# Fitting a nanobody to a patch of grease and charge

How do you cover a hydrophobic surface when charged side chains run through it? That is the problem posed by this site on a conserved protein from Sulfolobus acidocaldarius. Leucines and valines on its helices sit beside glutamates and lysines, which are costly to take out of water unless they find a polar partner.

Every structure and effect described here comes from a computed model of the interface, not from measurement.

The target sequence: MSGSLVLDSGVLLSFVEGKYKGIFNKIKGGEIRPIVSSLSLVETYYITCRALGVEKAEEVVSHLISSGLFRVVGVNRKVISEAGKCKCKYPISLTDCTTIATAKVKNTRALSREEKELKELNIPEVILIHE

The starting nanobody: EVQLVESGGGLVQPGGSLTLSCAASGFFNFLFNLAWYRQAPGKKRELVAGITSNGRTDYMDSVKGRFTISRDNAKNSVYLQMNSLRAEDTAVYYCAARLDLMGKRTEYWGQGTLVTVSS

Predicted starting complex, target first:
């Protein structure tokens, strides 16, 4: 697994938990060049906030940004169109569709944790990873 | 992935002192609650001392006033200062890291360091 890949909040939170060491080491070594939608950072923030409070959520997001390891991208006009089409096509969350749309616009794929719902949909832009 | 490596164990006489250290690896170590556990032969593992990510400490009753837990996030380390040691403190001491996130508990454990309190 190498090159540019889009990460969703589930993968980011797994890194917070210390999981997926192999993937994280490839990111630190430059073999994987991760892209993150700003919406995935919002989701990372609120999930952390609910569990650990606002101060810890701010620290997590600040560490992700200041590390320089993750390229953060916004929801531009191309992503809007692709995320909307994704929501029309798949019964998945808006944040999942924004991640998939970002991958499509950037001509790459998105890493997501293996979930039964995503596995059954066979979304071409998605690579499912096991714990 | 968080890896924990304990050090500082050894043989000490009753009434003596010993400092245990635990070096943690990992990008988000500052989020984890850290603790020292111990296990004597034939006994269950028991919590000795804990320190939260916010710096709050807690101790089992038998070690209060004798043991002090501390952490240094800049060095990614947790320490257990053990004073006034007794024979019943003899055990393998384990460093542990815990994070409760997304409705689940993630735990990491070190390999342990032996403390023997004997004349």
């Amino acid at each position: 697994m190498s090159g540019s890949l889009v990460l969703d909040s589930g993968v980011l939170l797994s890194f917070v938990e210390g999981k997926y060491k192999g993937i994280f080491n490839k990111i630190k070594g430059g073999e994987i060049r991760p892209i993150v939608s700003s919406l995935s950072l919002v989701e990372t923030y609120y999930i952390t906030c609910r569990a650990l409070g606002v101060e810890k959520a701010e620290e997590v997001v600040s560490h992700l940004i200041s590390s320089g390891l993750f390229r953060v991208v916004g929801v531009n006009r191309k992503v809007i169109s692709e995320a909307g089409k994704c929501k029309c096509k798949y019964p998945i969350s808006l944040t999942d569709c924004t991640t998939i749309a970002t991958a499509k616009v950037k001509n790459t794929r998105a890493l997501s944790r293996e979930e039964k719902e995503l596995k059954e949909l066979n979304i071409p832009e998605v690579i499912l990873i096991h714990e | 992935e968080v890896q924990l490596v304990e050090s500082g164990g050894g043989l000490v006489q009753p009434g003596g002192s010993l400092t245990l250290s635990c070096a943690a690896s990992g990008f988000f170590n500052f989020l984890f609650n850290l603790a020292w556990y111990r296990q004597a032969p034939g006994k269950k593992r028991e919590l000795v001392a804990g320190i939260t990510s916010n710096g709050r400490t807690d101790y089992m009753d038998s070690v209060k006033g004798r043991f002090t837990i501390s952490r240094d996030n800049a060095k990614n380390s947790v320490y257990l200062q053990m004073n006034s040691l007794r024979a019943e403190d003899t055990a393998v001491y384990y460093c542990a890291a815990r994070l409760d996130l997304m409705g689940k508990r993630t735990e990491y454990w070190g390999q342990g360091t032996l403390v023997t309190v004997s004349s």

Residues are numbered sequentially along each chain, not by an antibody scheme. The nanobody meets the target mainly through its CDR1 and CDR3 loops. Each mutant is made from the best design so far and compared with it.

## 1. What does Y108Q do at the end of CDR3?

Prediction: a large loss of binding.

The binder's Y108 lies against target G18 and hydrogen-bonds to the backbone of target E17 and G18. Glutamine can also form hydrogen bonds, but it is shorter and has no ring to lay over the glycine. This may be why the mutant cannot be placed reliably on the target.

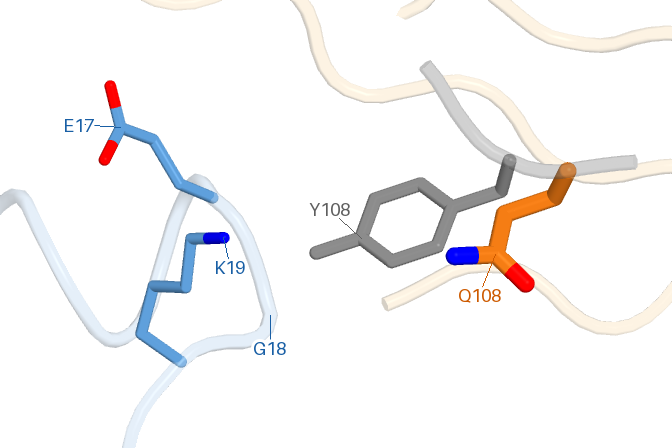
Y108Q beside target E17, G18 and K19, with the old side chain in gray, the new one in orange and target residues in blue. Throughout, dashed lines are the polar contacts of just the one model drawn; the text counts only contacts that most of the models share.

## 2. How does L31D fare in CDR1?

Prediction: the mutant binds far worse.

The binder's L31 rests on target K56 and V60. An aspartate could in principle pair with the lysine, yet no convincing complex emerges. Trading a greasy side chain for a charge beside a valine probably costs too much.

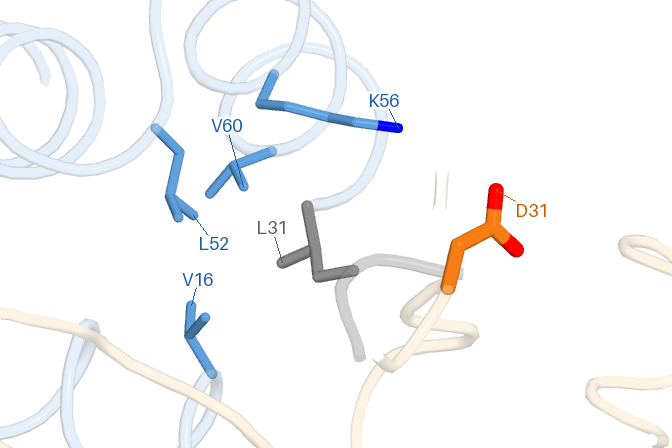
L31D overlaid on the earlier design's pose, with target V16, L52, K56 and V60.

## 3. What happens when Y108F removes a hydroxyl?

Prediction: binding is sharply reduced.

Phenylalanine keeps the ring but lacks the group that bonds to the target backbone at E17 and G18, and the binder's placement becomes uncertain. Together with Y108Q, this suggests that the position needs a hydrogen-bonding group held at tyrosine's reach.

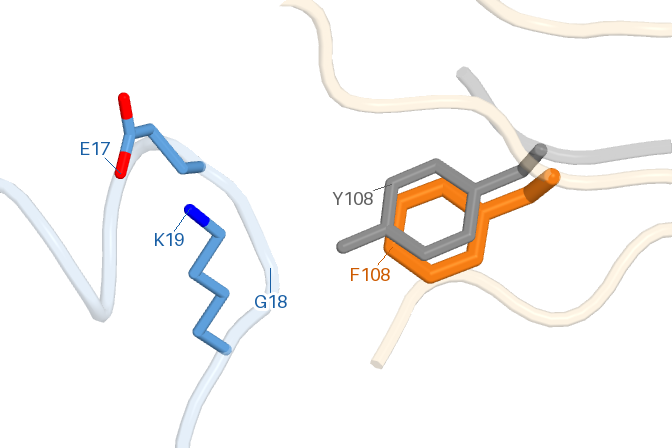
Y108F next to target E17, G18 and K19.

## 4. What comes of pairing F27N with K104Y?

Prediction: a large loss for the pair.

In CDR1, F27 touches target F24, H63 and S67. In CDR3, K104 forms salt bridges with target E17 and E131, though it also sits near the target's positive K19 and R113. The mutant gives up both an aromatic contact and a charge, and has no dependable pose. Neither mutation can be blamed alone.

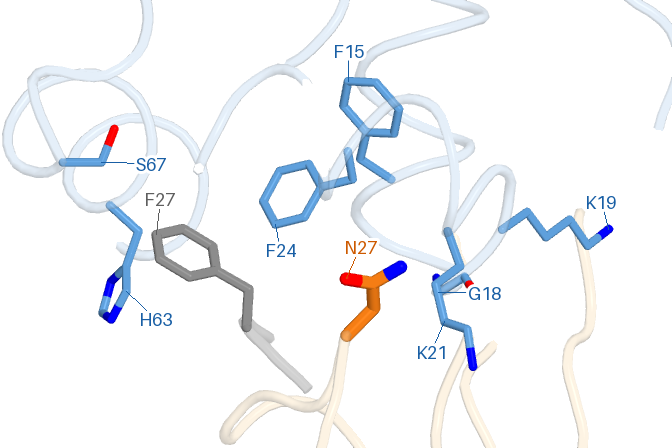
F27N overlaid on the earlier design's pose, with target residues including F24, H63 and S67.

## 5. Does shortening a CDR3 side chain with L99V matter?

Prediction: binding is improved.

The binder's L99 reaches target V16, E17 and L52, whereas valine touches only E17. Elsewhere, binder L31 gains contact with target L52, binder F30 meets target V60, and binder E1 adds a hydrogen bond to target K21. The smaller residue may let CDR1 settle closer, even though binder K104 loses its salt bridge to target E17. L99V is carried forward.

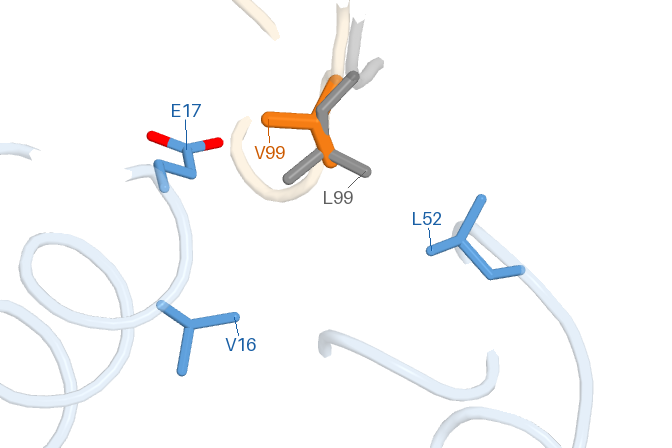
L99V with target V16, E17 and L52.

## 6. How do F27M and Y108T behave together?

Prediction: this mutant binds worse.

At binder position 27, methionine keeps target S67 and exchanges target F24 for H63. At 108, threonine makes no lasting contact, so the bonds to the target backbone at E17 and G18 disappear. A new salt bridge from binder E1 to target K28 evidently does not compensate. The result fits the earlier Y108 mutants, although F27M may contribute.

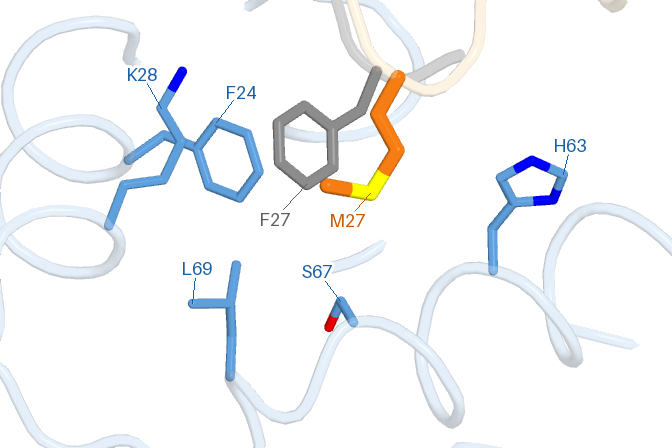
F27M among target F24, K28, H63, S67 and L69.

## 7. What is the effect of L101H in CDR3?

Prediction: a steep loss of binding.

In the best design so far, L101 nestles among target L13, V16, E17, T48 and L52, and its backbone hydrogen-bonds to E17. Histidine is flatter and more polar, probably a poor match for this largely nonpolar hollow. No trustworthy pose is found.

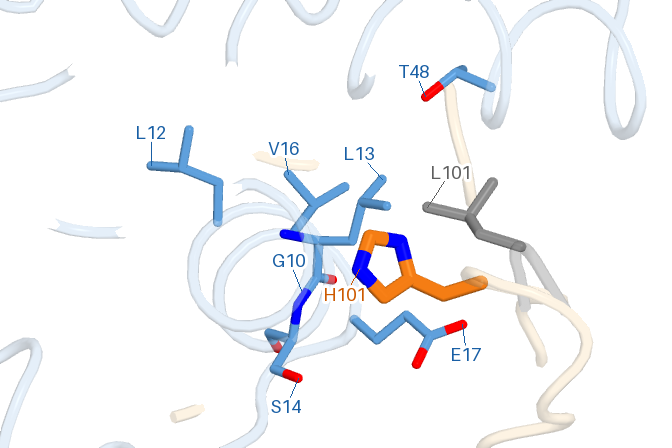
L101H overlaid on the earlier design's pose, with target residues including L13, V16, E17 and T48.

## 8. What about D100P, one position earlier?

Prediction: binding is greatly reduced.

The binder's D100 sits near target E17, so removing its negative charge might seem helpful. Proline, however, also restricts the backbone and removes an amide hydrogen. The mutant has no clear placement, and a distorted CDR3 is one possible cause.

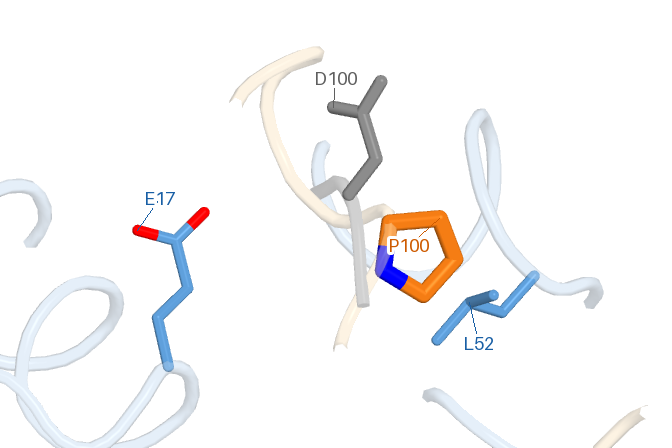
D100P near target E17 and L52.

## 9. What does a positive charge from T106R do?

Prediction: the mutant binds much worse.

In CDR3, T106 hydrogen-bonds to target E17 and leans on target K19. Arginine makes salt bridges with target E17 and E131, but brings its charge close to K19, while binder E1 loses its bond to target K21. Repulsion or bulk may outweigh the new ion pairs.

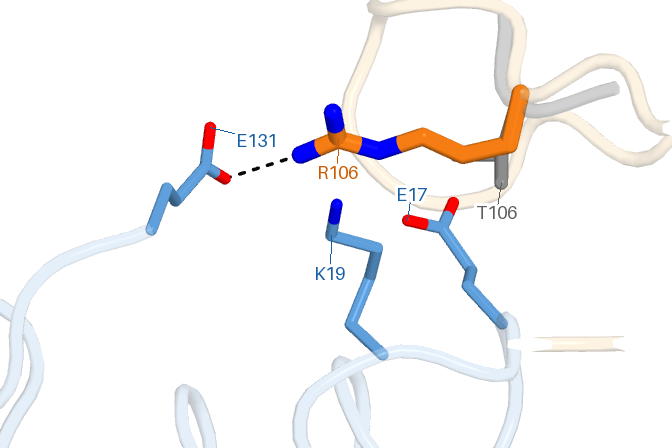
T106R with target E17, K19 and E131.

## 10. How does an aromatic ring fare there, in T106Y?

Prediction: a loss of binding.

Tyrosine still hydrogen-bonds to target E17 and lies against V16 and E17. However, binder F32 and V99 both lose touch with that glutamate, even as binder F27 gains contacts elsewhere. As with arginine, a large side chain may disturb the fit, so T106 stays.

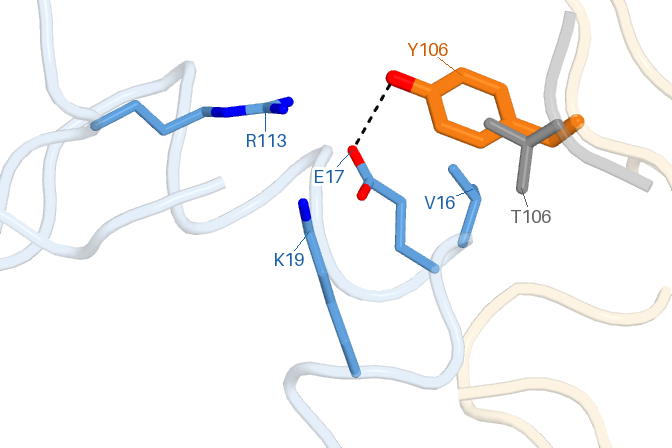
T106Y with target V16, E17, K19 and R113.

## 11. What follows from L101R?

Prediction: binding is strongly reduced.

Arginine could conceivably pair with target E17, but it replaces a leucine that sits against target L13, V16, T48 and L52. As with histidine, no reliable complex results. Both mutants point to a preference for a nonpolar side chain here.

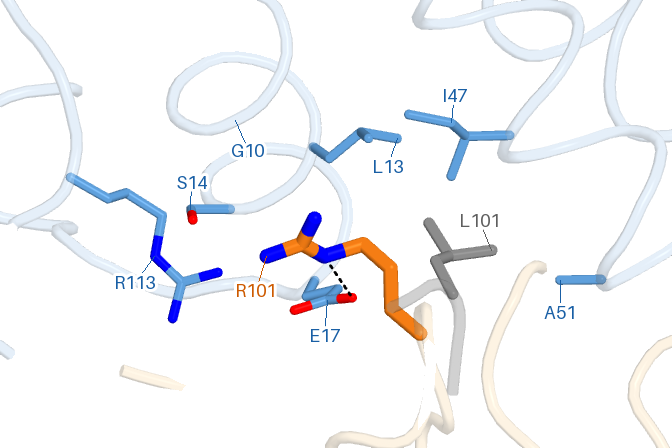
L101R among target residues including L13, E17, I47, A51 and R113.

## 12. What happens when F30A takes a ring out of CDR1?

Prediction: a gain in binding.

The binder's F30 lies across target E59, V60 and H63. Alanine gives up those contacts, and its backbone hydrogen-bonds to target K56. Binder F28 now reaches target E59 and forms a backbone-to-backbone bond with target V16, though it leaves L64 and binder E1 loses its hydrogen bonds. Removing the ring plausibly lets the loop reseat. F30A joins L99V in the best design so far.

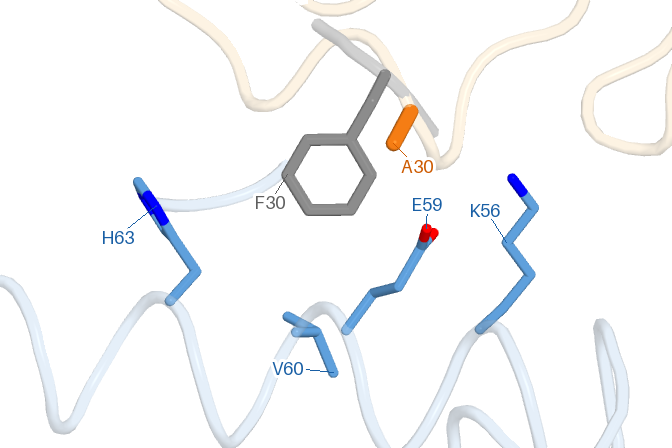
F30A facing target K56, E59, V60 and H63.

## 13. How does A30K combine with T106R?

Prediction: together they bind far worse.

The binder's K30 only grazes target K56 and E59, and the backbone bond to K56 is gone, as is the one between binder F28 and target V16. Binder R106 again pairs with target E17 and E131, now near the target's positive K19 and R113. T106R was harmful alone in an earlier design, but its share here cannot be separated.

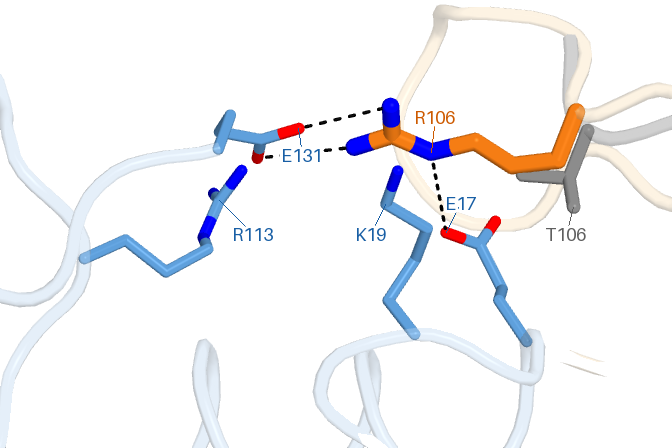
T106R in the double mutant, with target E17, K19, R113 and E131.

## 14. What do N29F and R98A do as a pair?

Prediction: the double mutant binds better.

Neither position 29 in CDR1 nor position 98 in CDR3 holds a stable contact with the target, before or after. The contacts therefore do not explain the result, though an effect on loop shape is possible. Both mutations are kept, with neither credited alone.

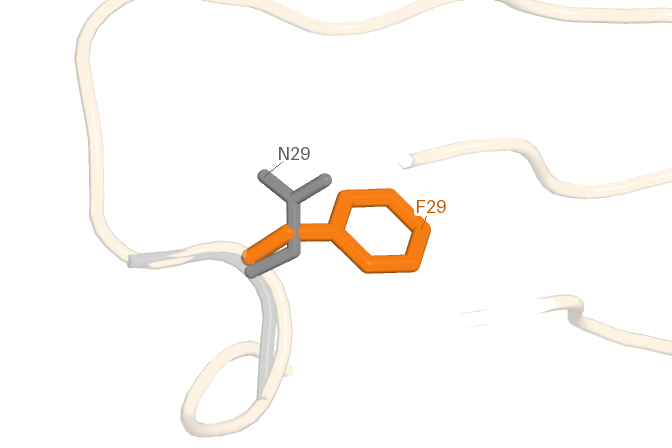
N29F, with no target residue close enough to be drawn.

## 15. What does stiffening CDR1 with G26P do?

Prediction: binding is reduced.

The backbone of binder G26 hydrogen-bonds to target K21, which proline merely brushes. Binder F28 also loses its backbone bond to target V16 and its contacts with E59 and V60. Glycine's flexibility may be what lets this stretch lie against the target, and G26 is retained.

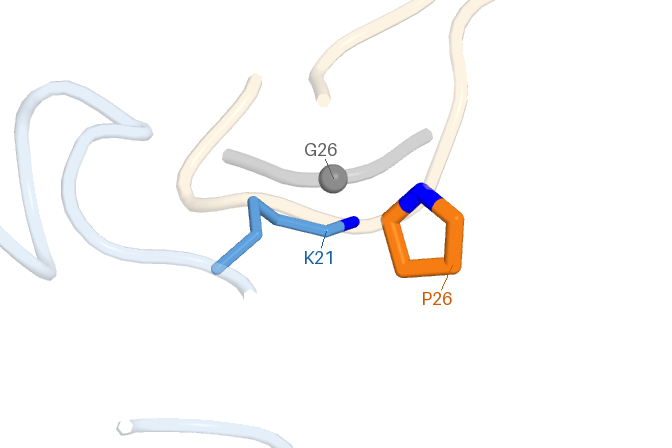
G26P beside target K21.

## What this target wants from a binder

The best design overall comes from mutant 14 and carries N29F, F30A, R98A and L99V. It is predicted to bind far better than the starting nanobody, with a confidently modelled interface.

Its sequence: EVQLVESGGGLVQPGGSLTLSCAASGFFFALFNLAWYRQAPGKKRELVAGITSNGRTDYMDSVKGRFTISRDNAKNSVYLQMNSLRAEDTAVYYCAAAVDLMGKRTEYWGQGTLVTVSS

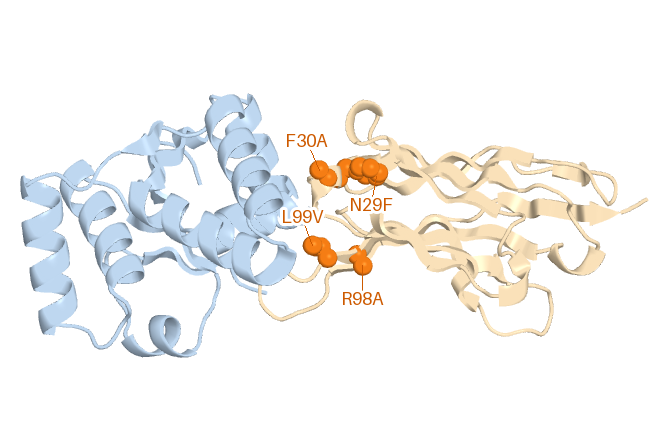
The final complex, with the target in pale blue, the binder in pale orange and side chains that differ from the start as orange spheres.

The predictions favor nonpolar side chains over the target's helices. Binder F28 and L31 cover target V16 and V60, binder L101 meets target T48 and L52, and binder M102 reaches target L13. Around target E17, they favor neutral hydrogen-bonding partners: the binder's L101 backbone, a compact threonine at 106, and a tyrosine at 108 whose hydroxyl reaches the target backbone.

They also favor small residues at binder positions 26, 30 and 99, probably because these let CDR1 settle and bond through its backbone to target K21, V16 and K56. The changes they argue against are charged or polar replacements for binder L31 and L101, any loss of the tyrosine at 108, proline at 26 or 100, and bulk at 106, even when it brings new salt bridges.